Interviewer: The target is an FlgD/Vpr Ig-like domain-containing protein from the FCB group, and the sequence may be one domain of it.
Target sequence: MAAKIAAAQPESAFLYPAAPNPFNSSVQIRFGLPSETSVELSVYNVLGQRVRVLPNQLRPAGIHRVPWDGLNDAGLSAASGVYFVQISTPTWQAVRKIALIR
Starting binder, a 68-residue minibinder: SFEEVARRFGEILAKLDLTEEQLQEAFSLLKRFRRELLKRADDPRRARRHLRILEREVRRHKRKLAAQ

Computed backbone of the complex, before any changes:
């Protein structure tokens, strides 16, 4: 009972810096959720085109790590360049930039 | 071309040390202007005008962010 620890649950939603950045093969997209919610992660190129949709799914409170392997929705390598990672929940969204170096 | 303008925009965003809010605003601008350009893709002169408008808005936004 006294060993119950509330640590590791964020107080608010937050999108952490992606790592590594720049990356050449895979990047970890890291975010925190204060409560269980549905999450959509999407990757956009500098033209504003969505190149990858990572599956929308219900995620518990806590810290999450989701890899992007640098592939588009067709399974083909994305070109070197800057990309935007957008996370969306029903009540919150955030964006980070990442750089793919091949 | 549109790709050249967008690439230059992405390069500017990659170089700037933006806050999360500033990046969200810049990204929303990119998506909005892409949507407007796609609505007018049937006319190359209109598309080129909108690319020039996008470039101006990107430069204005960059100057606004740099002045903070």
């Amino acid at each position: 009972m006294a060993a119950k620890i509330a640590a590791a649950q964020p107080e608010s939603a937050f999108l952490y810096p992606a790592a590594p950045n720049p990356f050449n093969s895979s990047v970890q997209i890291r975010f925190g959720l204060p409560s269980e919610t549905s999450v959509e992660l999407s990757v956009y190129n500098v033209l504003g085109q969505r190149v990858r949709v990572l599956p929308n799914q219900l995620r518990p409170a806590g810290i999450h790590r989701v890899p992007w392997d640098g592939l588009n929705d067709a399974g083909l390598s994305a070109a070197s360049g800057v990309y935007f990672v957008q996370i969306s929940t029903p009540t919150w969204q955030a964006v980070r930039k990442i750089a793919l170096i091949r | 071309s549109f790709e050249e303008v967008a690439r230059r925009f992405g390069e500017i965003l990659a170089k700037l040390d933006l806050t999360e809010e500033q990046l969200q605003e810049a990204f929303s601008l990119l998506k909005r202007f892409r949507r407007e350009l796609l609505k007018r893709a049937d006319d190359p002169r209109r598309a080129r005008r909108h690319l020039r408008i996008l470039e101006r808005e990107v430069r204005r936004h960059k100057r606004k962010l740099a002045a903070q």

Designer: Every structure here is modelled, and each change in binding reflects how a structure prediction model rates that variant's interface, so nothing is measured and whether any design really binds is unknown.

Interviewer: Trial 1 is Glu3Lys, made on the starting design. True or false: relative to the working design, it would favor binding to the target?

Designer: Glu3 sits in the binder's helix 1, against the target's Leu47. False; it's predicted to disfavor binding. The model doesn't settle on a pose it trusts for Lys3, so there are no new contacts to read. The substitution reverses a charge, but Leu47 is uncharged, so the known contact doesn't explain the result. The starting design stays the working design.

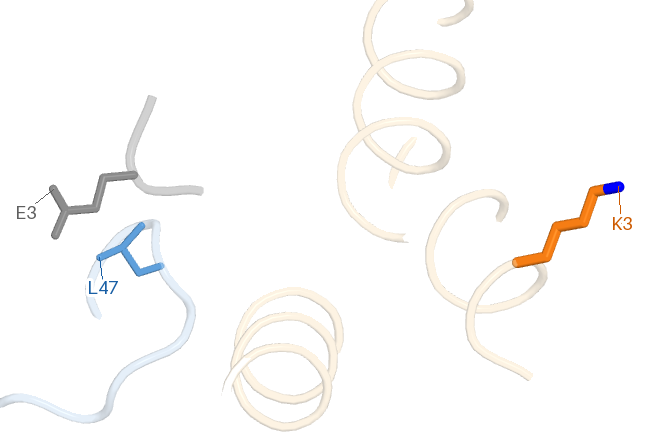
Modelled close-up of Glu3Lys laid onto the earlier design's pose, with the old side chain gray, the new one orange and the target's Leu47 blue. Only one of the repeated predictions is pictured each time, with dashes for its possible hydrogen bonds; a bond that most other predictions lack is treated as absent in the text.

Interviewer: Trial 2 is Lys31Asn. Does it compromise binding relative to the working design?

Designer: Lys31, in helix 2, lies against the target's Tyr44. Yes, the prediction is that it compromises binding, and by a large margin. Again the modelled pose is too uncertain to show what Asn31 touches. Asparagine is shorter and uncharged, so it probably can't cover Tyr44 as lysine does. The working design is unchanged.

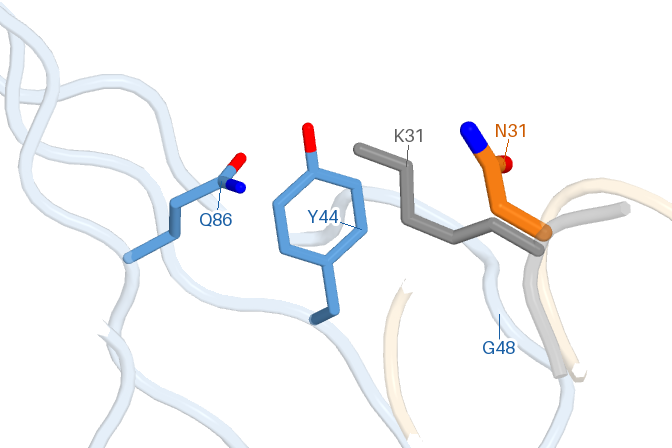
Modelled close-up of Lys31Asn laid onto the earlier design's pose, with the target's Tyr44, Gly48 and Gln86.

Interviewer: Trial 3 is Leu13Phe/Glu20Pro. Does the pair improve binding, or is it a liability?

Designer: Leu13, in helix 1, rests on the target's Phe84, and its backbone hydrogen-bonds to Lys97. Glu20, in helix 2, touches Phe14 and forms a salt bridge with Arg96. The pair is a predicted liability, and it isn't carried forward. No reliable contacts emerge for either new residue. Proline has no charge to offer Arg96, which may be part of the cost, but the two substitutions can't be separated.

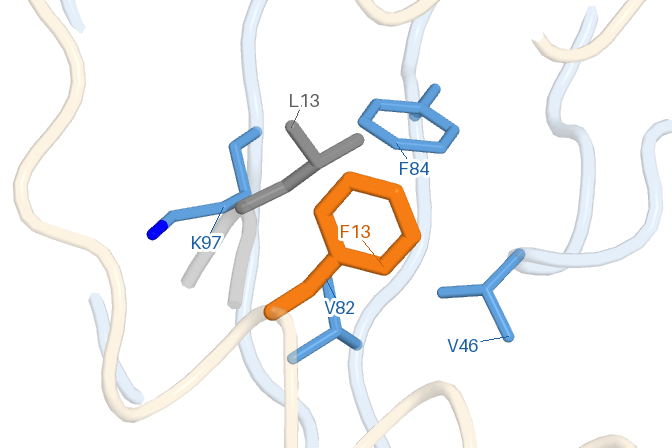
Modelled close-up of Leu13Phe, with the target's Val46, Val82, Phe84 and Lys97.

Interviewer: Trial 4 is Leu23Tyr/Phe27Ser. True or false: it would favor binding over the working design?

Designer: Both residues are in helix 2. Leu23 touches the target's Phe84, Val95, Arg96 and Lys97, while Phe27 covers Tyr44, Phe84, Gln86 and Val95. False; binding is predicted to be far weaker. The model gives no dependable pose for Tyr23 or Ser27. Serine is small and polar, a likely poor replacement for a ring touching four target residues, though the tyrosine may share the blame. The starting design still stands.

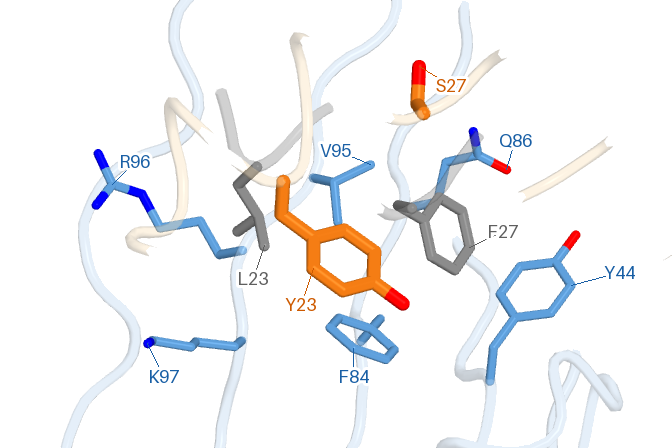
Modelled close-up of Leu23Tyr/Phe27Ser laid onto the earlier design's pose, with the target's Tyr44, Phe84, Gln86, Val95, Arg96 and Lys97.

Interviewer: Trial 5 is Ala6Val/Leu13Glu/Glu20Leu/Arg34Trp. Does this set compromise binding?

Designer: Ala6 touches the target's Leu47. Leu13 and Glu20 have the roles I described. Arg34, in helix 2, lies along Gly48 and Gln49, and its side chain hydrogen-bonds to the backbone of Leu47. Yes, it's expected to compromise binding badly. None of the four new residues has a trustworthy modelled position. Leu13Glu would put a charge where a greasy side chain meets Phe84, one plausible problem among four changes. The working design stays as it was.

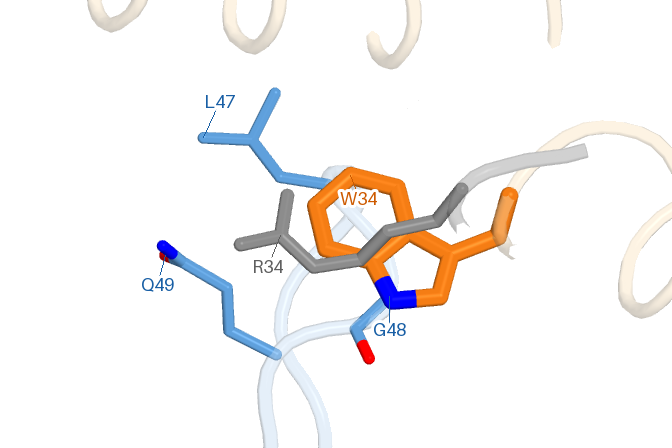
Modelled close-up of Arg34Trp laid onto the earlier design's pose, with the target's Leu47, Gly48 and Gln49.

Interviewer: Trial 6 is Leu23Glu/Lys31Arg. Does it improve binding, or is it a liability?

Designer: Leu23 still spans Phe84, Val95, Arg96 and Lys97, and Lys31 still lies on Tyr44. The pair is predicted to improve binding, and it becomes the working design. Glu23 now touches Arg96 and Lys97, with a side-chain hydrogen bond to the backbone of Lys97. Arg31 hydrogen-bonds to Tyr44 and also reaches Gly48. Nearby, Ala26 gains Phe84, while Leu30 gives up Leu47 and Gly48. A negative side chain beside two positive target residues probably helps, but the arginine could contribute as well.

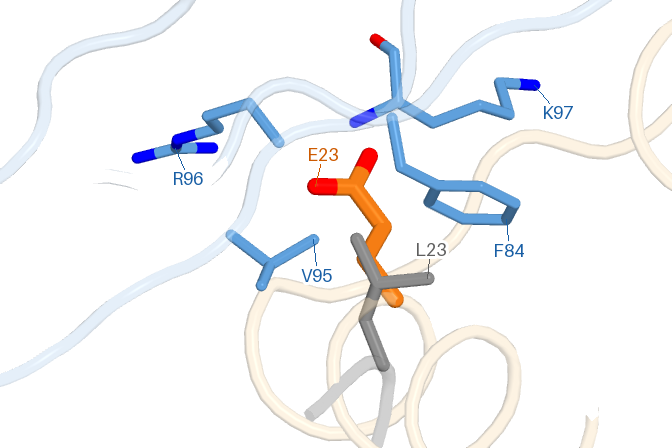
Modelled close-up of Leu23Glu, with the target's Phe84, Val95, Arg96 and Lys97.

Interviewer: Trial 7 is Glu3Arg/Phe27Trp/Leu30Met/Arg31Lys, on that new working design. True or false: it would favor binding?

Designer: Glu3 touches Leu47, Phe27 keeps its four partners, Leu30 touches Val46 and Phe84, and Arg31 holds Tyr44 and Gly48. False; it's predicted to disfavor binding. Arg3 and Trp27 keep the old contacts, and Met30 even adds Leu47 and Gly48. Lys31, however, has no lasting contact with the target. That is the only visible loss and may matter, but four changes came together. The set is dropped.

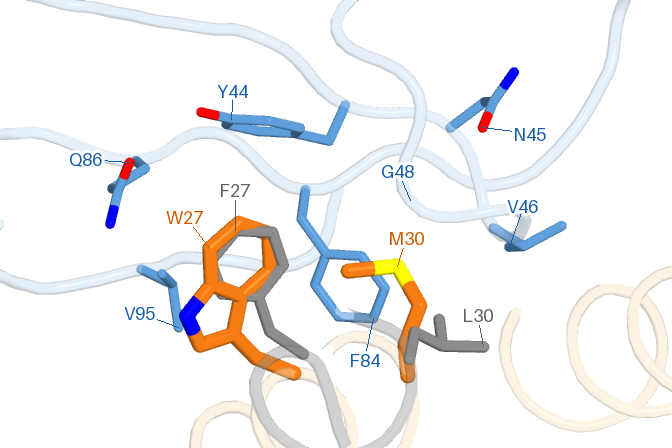
Modelled close-up of Phe27Trp/Leu30Met, with the target's Tyr44, Asn45, Val46, Gly48, Phe84, Gln86 and Val95.

Interviewer: Trial 8 is Ala6Met alone. Does it compromise binding relative to the working design?

Designer: Ala6 touches only Leu47. No, it's predicted to match the working design, which stays in place. The longer methionine reaches Val46 as well as Leu47, yet that extra greasy contact brings no predicted gain.

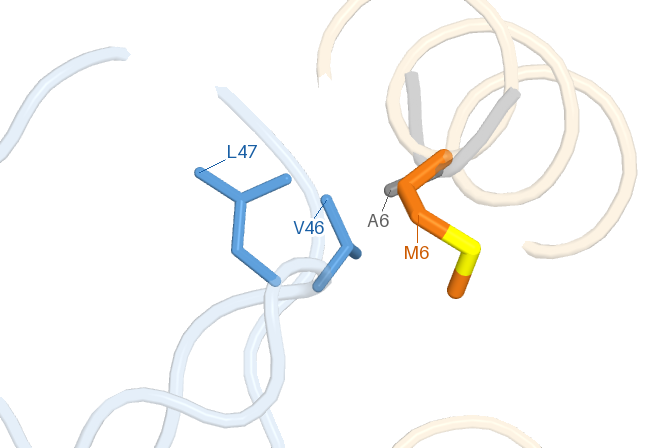
Modelled close-up of Ala6Met, with the target's Val46 and Leu47.

Interviewer: Trial 9 is Glu23Lys/Gln24Leu. An improvement, or a liability?

Designer: Glu23 touches Arg96 and Lys97 and hydrogen-bonds to the backbone of Lys97. Its neighbor Gln24 hydrogen-bonds to Gln93 and touches Val95. The pair is a severe liability by prediction, and the working design holds. The new contacts can't be read with any confidence. Lys23 would place positive charge beside Arg96 and Lys97, so repulsion is a likely factor, though Gln24Leu isn't cleared.

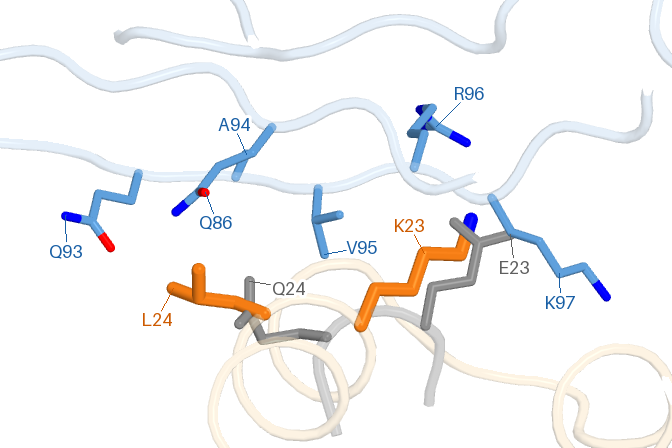
Modelled close-up of Glu23Lys/Gln24Leu, with the target's Gln86, Gln93, Ala94, Val95, Arg96 and Lys97.

Interviewer: Trial 10 is Phe27Val by itself. True or false: it would favor binding?

Designer: Phe27 touches Tyr44, Phe84, Gln86 and Val95. False; it's predicted to disfavor binding strongly. The model has no firm pose for Val27. Because this substitution is alone, the predicted loss belongs to it. Valine is greasy too, so the missing size and aromatic ring are the likely reason. Phe27 stays.

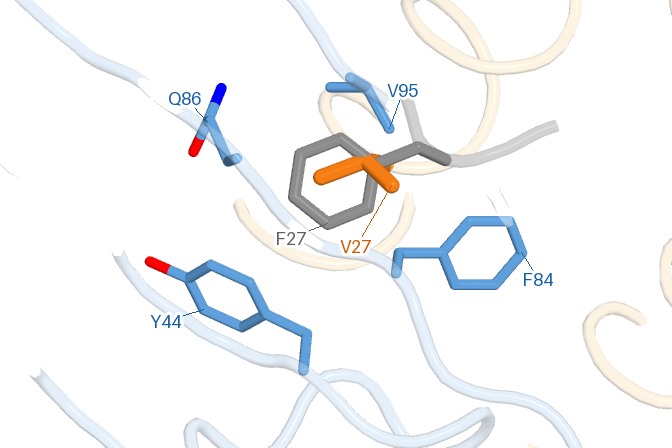
Modelled close-up of Phe27Val, with the target's Tyr44, Phe84, Gln86 and Val95.

Interviewer: Trial 11 returns to position 6 with Ala6Ser. Does it compromise binding?

Designer: Ala6 has its single contact with Leu47. No, it's a predicted improvement, and Ser6 joins the working design. Ser6 touches the same Leu47, so the contacts don't say why it does better.

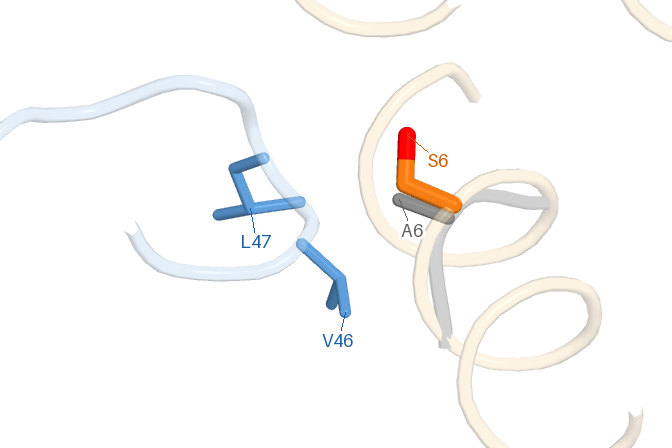
Modelled close-up of Ala6Ser, with the target's Val46 and Leu47.

Interviewer: Trial 12 is Lys62Ala, in helix 3. Does it improve binding, or is it a liability?

Designer: Lys62 has no lasting contact with the target. Neither; it's predicted to be neutral, and the working design keeps Lys62. Ala62 doesn't touch the target either, which fits the lack of change.

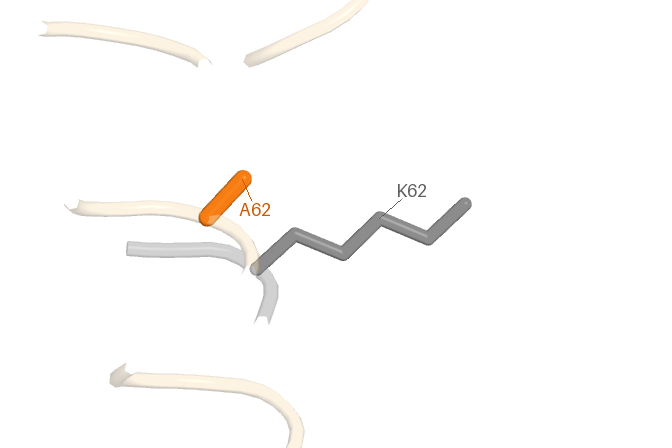
Modelled close-up of Lys62Ala, with no target residue close enough to be drawn.

Interviewer: Trial 13 is Phe2Glu/Ser6Asn/Ala14Val/Phe27Ile. True or false: it would favor binding?

Designer: Phe2 and Ser6 both touch Leu47, Ala14 only grazes Val82 and Lys97, and Phe27 has its usual four partners. False; the set is predicted to weaken binding greatly, and it's set aside. No dependable contacts can be read for the new residues. Isoleucine lacks the aromatic ring, a plausible weakness given the result for valine, but the other three changes may also cost something.

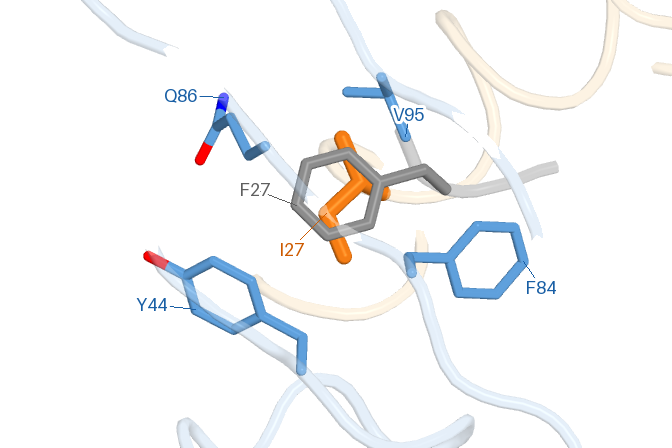
Modelled close-up of Phe27Ile, with the target's Tyr44, Phe84, Gln86 and Val95.

Interviewer: Trial 14 is His61Phe, back in helix 3. Does it compromise binding?

Designer: His61 has no steady contact with the target. No, it's predicted to be an improvement, and Phe61 is carried forward. Phe61 doesn't touch the target either, so the interface offers no explanation.

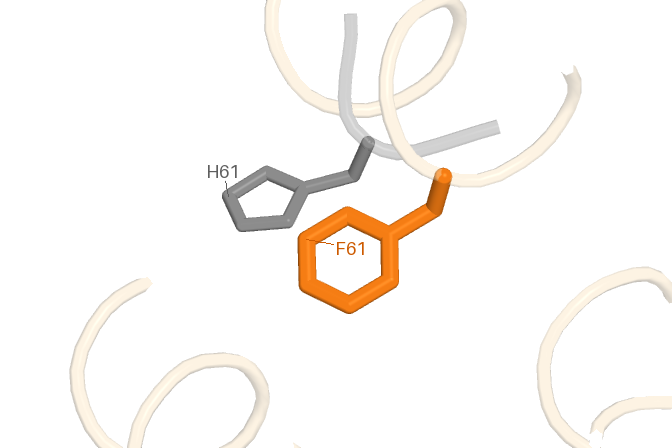
Modelled close-up of His61Phe, with no target residue close enough to be drawn.

Interviewer: Trial 15 is Arg7Asn/Asp17Pro/Leu54Ile/Lys64Arg. An improvement, or a liability?

Designer: Arg7, in helix 1, makes slight contact with Val46. Asp17, in the loop after helix 1, and Leu54 and Lys64, in helix 3, don't touch the target steadily. The set is predicted to improve binding, and all four changes enter the working design. Asn7 still only brushes Val46, and the other three remain clear of the target. The contacts can't explain the gain or say which change provides it.

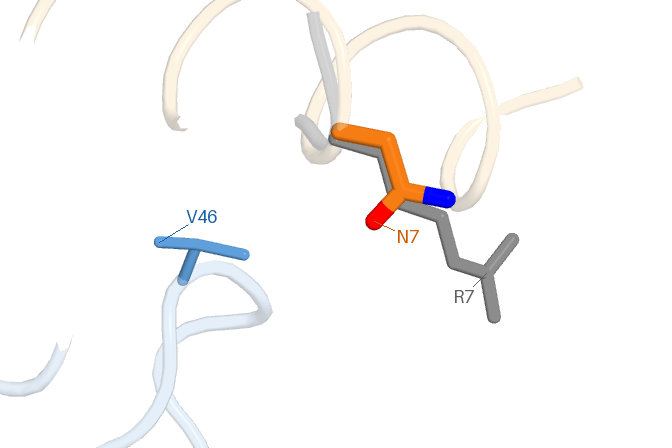
Modelled close-up of Arg7Asn, with the target's Val46.

Interviewer: Trial 16 is Leu13Phe/Leu16Gln/Glu20Pro/Arg31Asn. True or false: it would favor binding over the working design?

Designer: Leu13 touches Val82 and Phe84, and its backbone hydrogen-bonds to Lys97, as does the backbone of Leu16 in the loop. Glu20 pairs with Arg96 and touches Phe14, while Arg31 holds Tyr44 and Gly48. False; it's predicted to disfavor binding by a wide margin. The binder now sits differently on the target. Phe13 makes only light contact with Val82 and Lys97, Gln16 has a weak touch on Lys97, and Pro20 and Asn31 have no stable contact. Losing the charge opposite Arg96 may contribute, but no single change can be blamed. The working design remains.

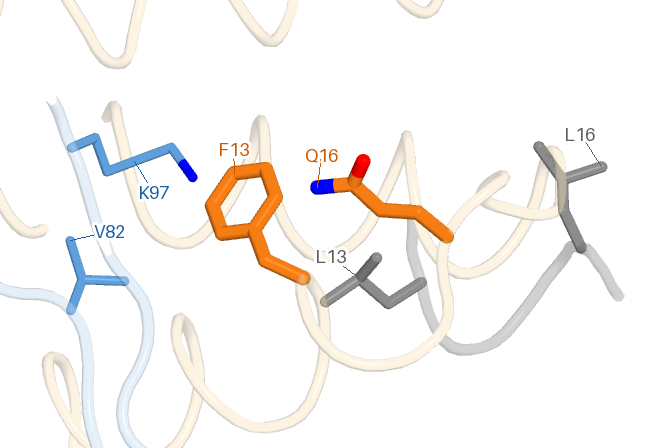
Modelled close-up of Leu13Phe/Leu16Gln, with the old binder laid onto the new pose and the target's Val82 and Lys97 shown.

Interviewer: Trial 17 repeats Phe27Val, now on the improved working design. Does it improve binding, or is it a liability?

Designer: Phe27 again covers Tyr44, Phe84, Gln86 and Val95. It's a large predicted liability here too, so Phe27 stays. This time the contacts are readable: Val27 keeps Phe84 and Val95 but loses Tyr44 and Gln86. Glu23 picks up Val95 and Arg31 hydrogen-bonds to Gln86, while Phe2 loses Leu47, Ser6 loses Val46 and Leu13 loses Val82. Valine is probably too small to fill phenylalanine's place.

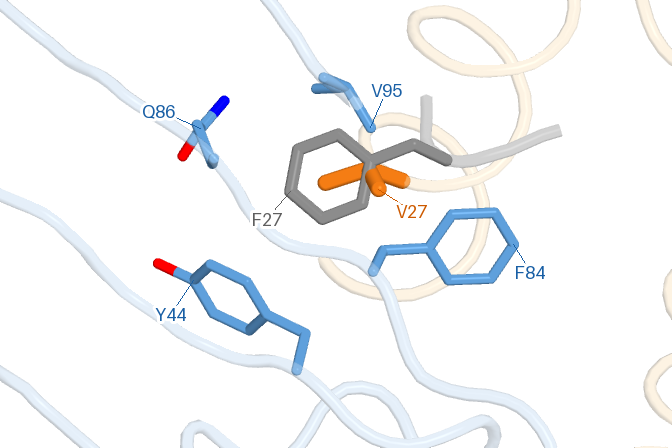
Modelled close-up of Phe27Val, with the target's Tyr44, Phe84, Gln86 and Val95.

Interviewer: Which design finishes as the best?

Designer: The working design after trial 15. It carries Ala6Ser, Arg7Asn, Asp17Pro, Leu23Glu, Lys31Arg, Leu54Ile, His61Phe and Lys64Arg, and it's predicted to bind far better than the starting design, through an interface modelled with confidence.
Final design: SFEEVSNRFGEILAKLPLTEEQEQEAFSLLRRFRRELLKRADDPRRARRHLRIIEREVRRFKRRLAAQ

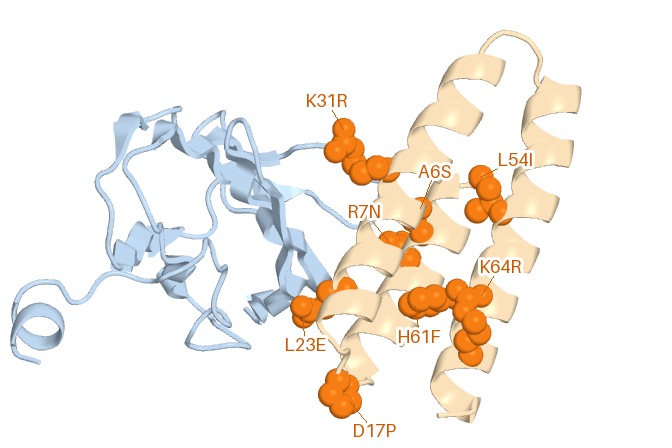
The whole modelled final complex, with the target pale blue, the binder pale orange and the side chains that differ from the start shown as orange spheres.

Interviewer: So what does this target want from a binder?

Designer: The predictions favor a large aromatic at position 27, over Tyr44, Phe84, Gln86 and Val95. Phenylalanine is the best choice tried. Valine fails alone in two backgrounds, and serine, isoleucine and tryptophan all appear in losing sets, although tryptophan keeps the contacts.

Next comes charge. Target residues Arg96 and Lys97 appear to suit acidic partners, with glutamate at 20 and 23. Lysine at 23 and proline or leucine at 20 are best avoided, though each was tried only alongside other changes. At 31, the predictions favor a long, positively charged side chain reaching Tyr44. Asparagine fails there alone, and arginine is in the winning pair.

Around the edge, keep leucine at 13, against Val82 and Phe84. Phenylalanine and glutamate there occur only in losing sets. Position 6, near Val46 and Leu47, favors a small serine, and methionine's extra reach earns nothing. Keep Glu3 as well, since lysine loses there alone, for reasons the contacts don't show. Phe2, Leu30 and Arg34 complete the contact with the stretch from Val46 to Gln49, but their replacements were never tested singly.

Finally, don't ignore positions away from the target. His61Phe is predicted to help without touching it, while Lys62Ala next door changes nothing, so such sites are worth testing but hard to reason about from contacts alone.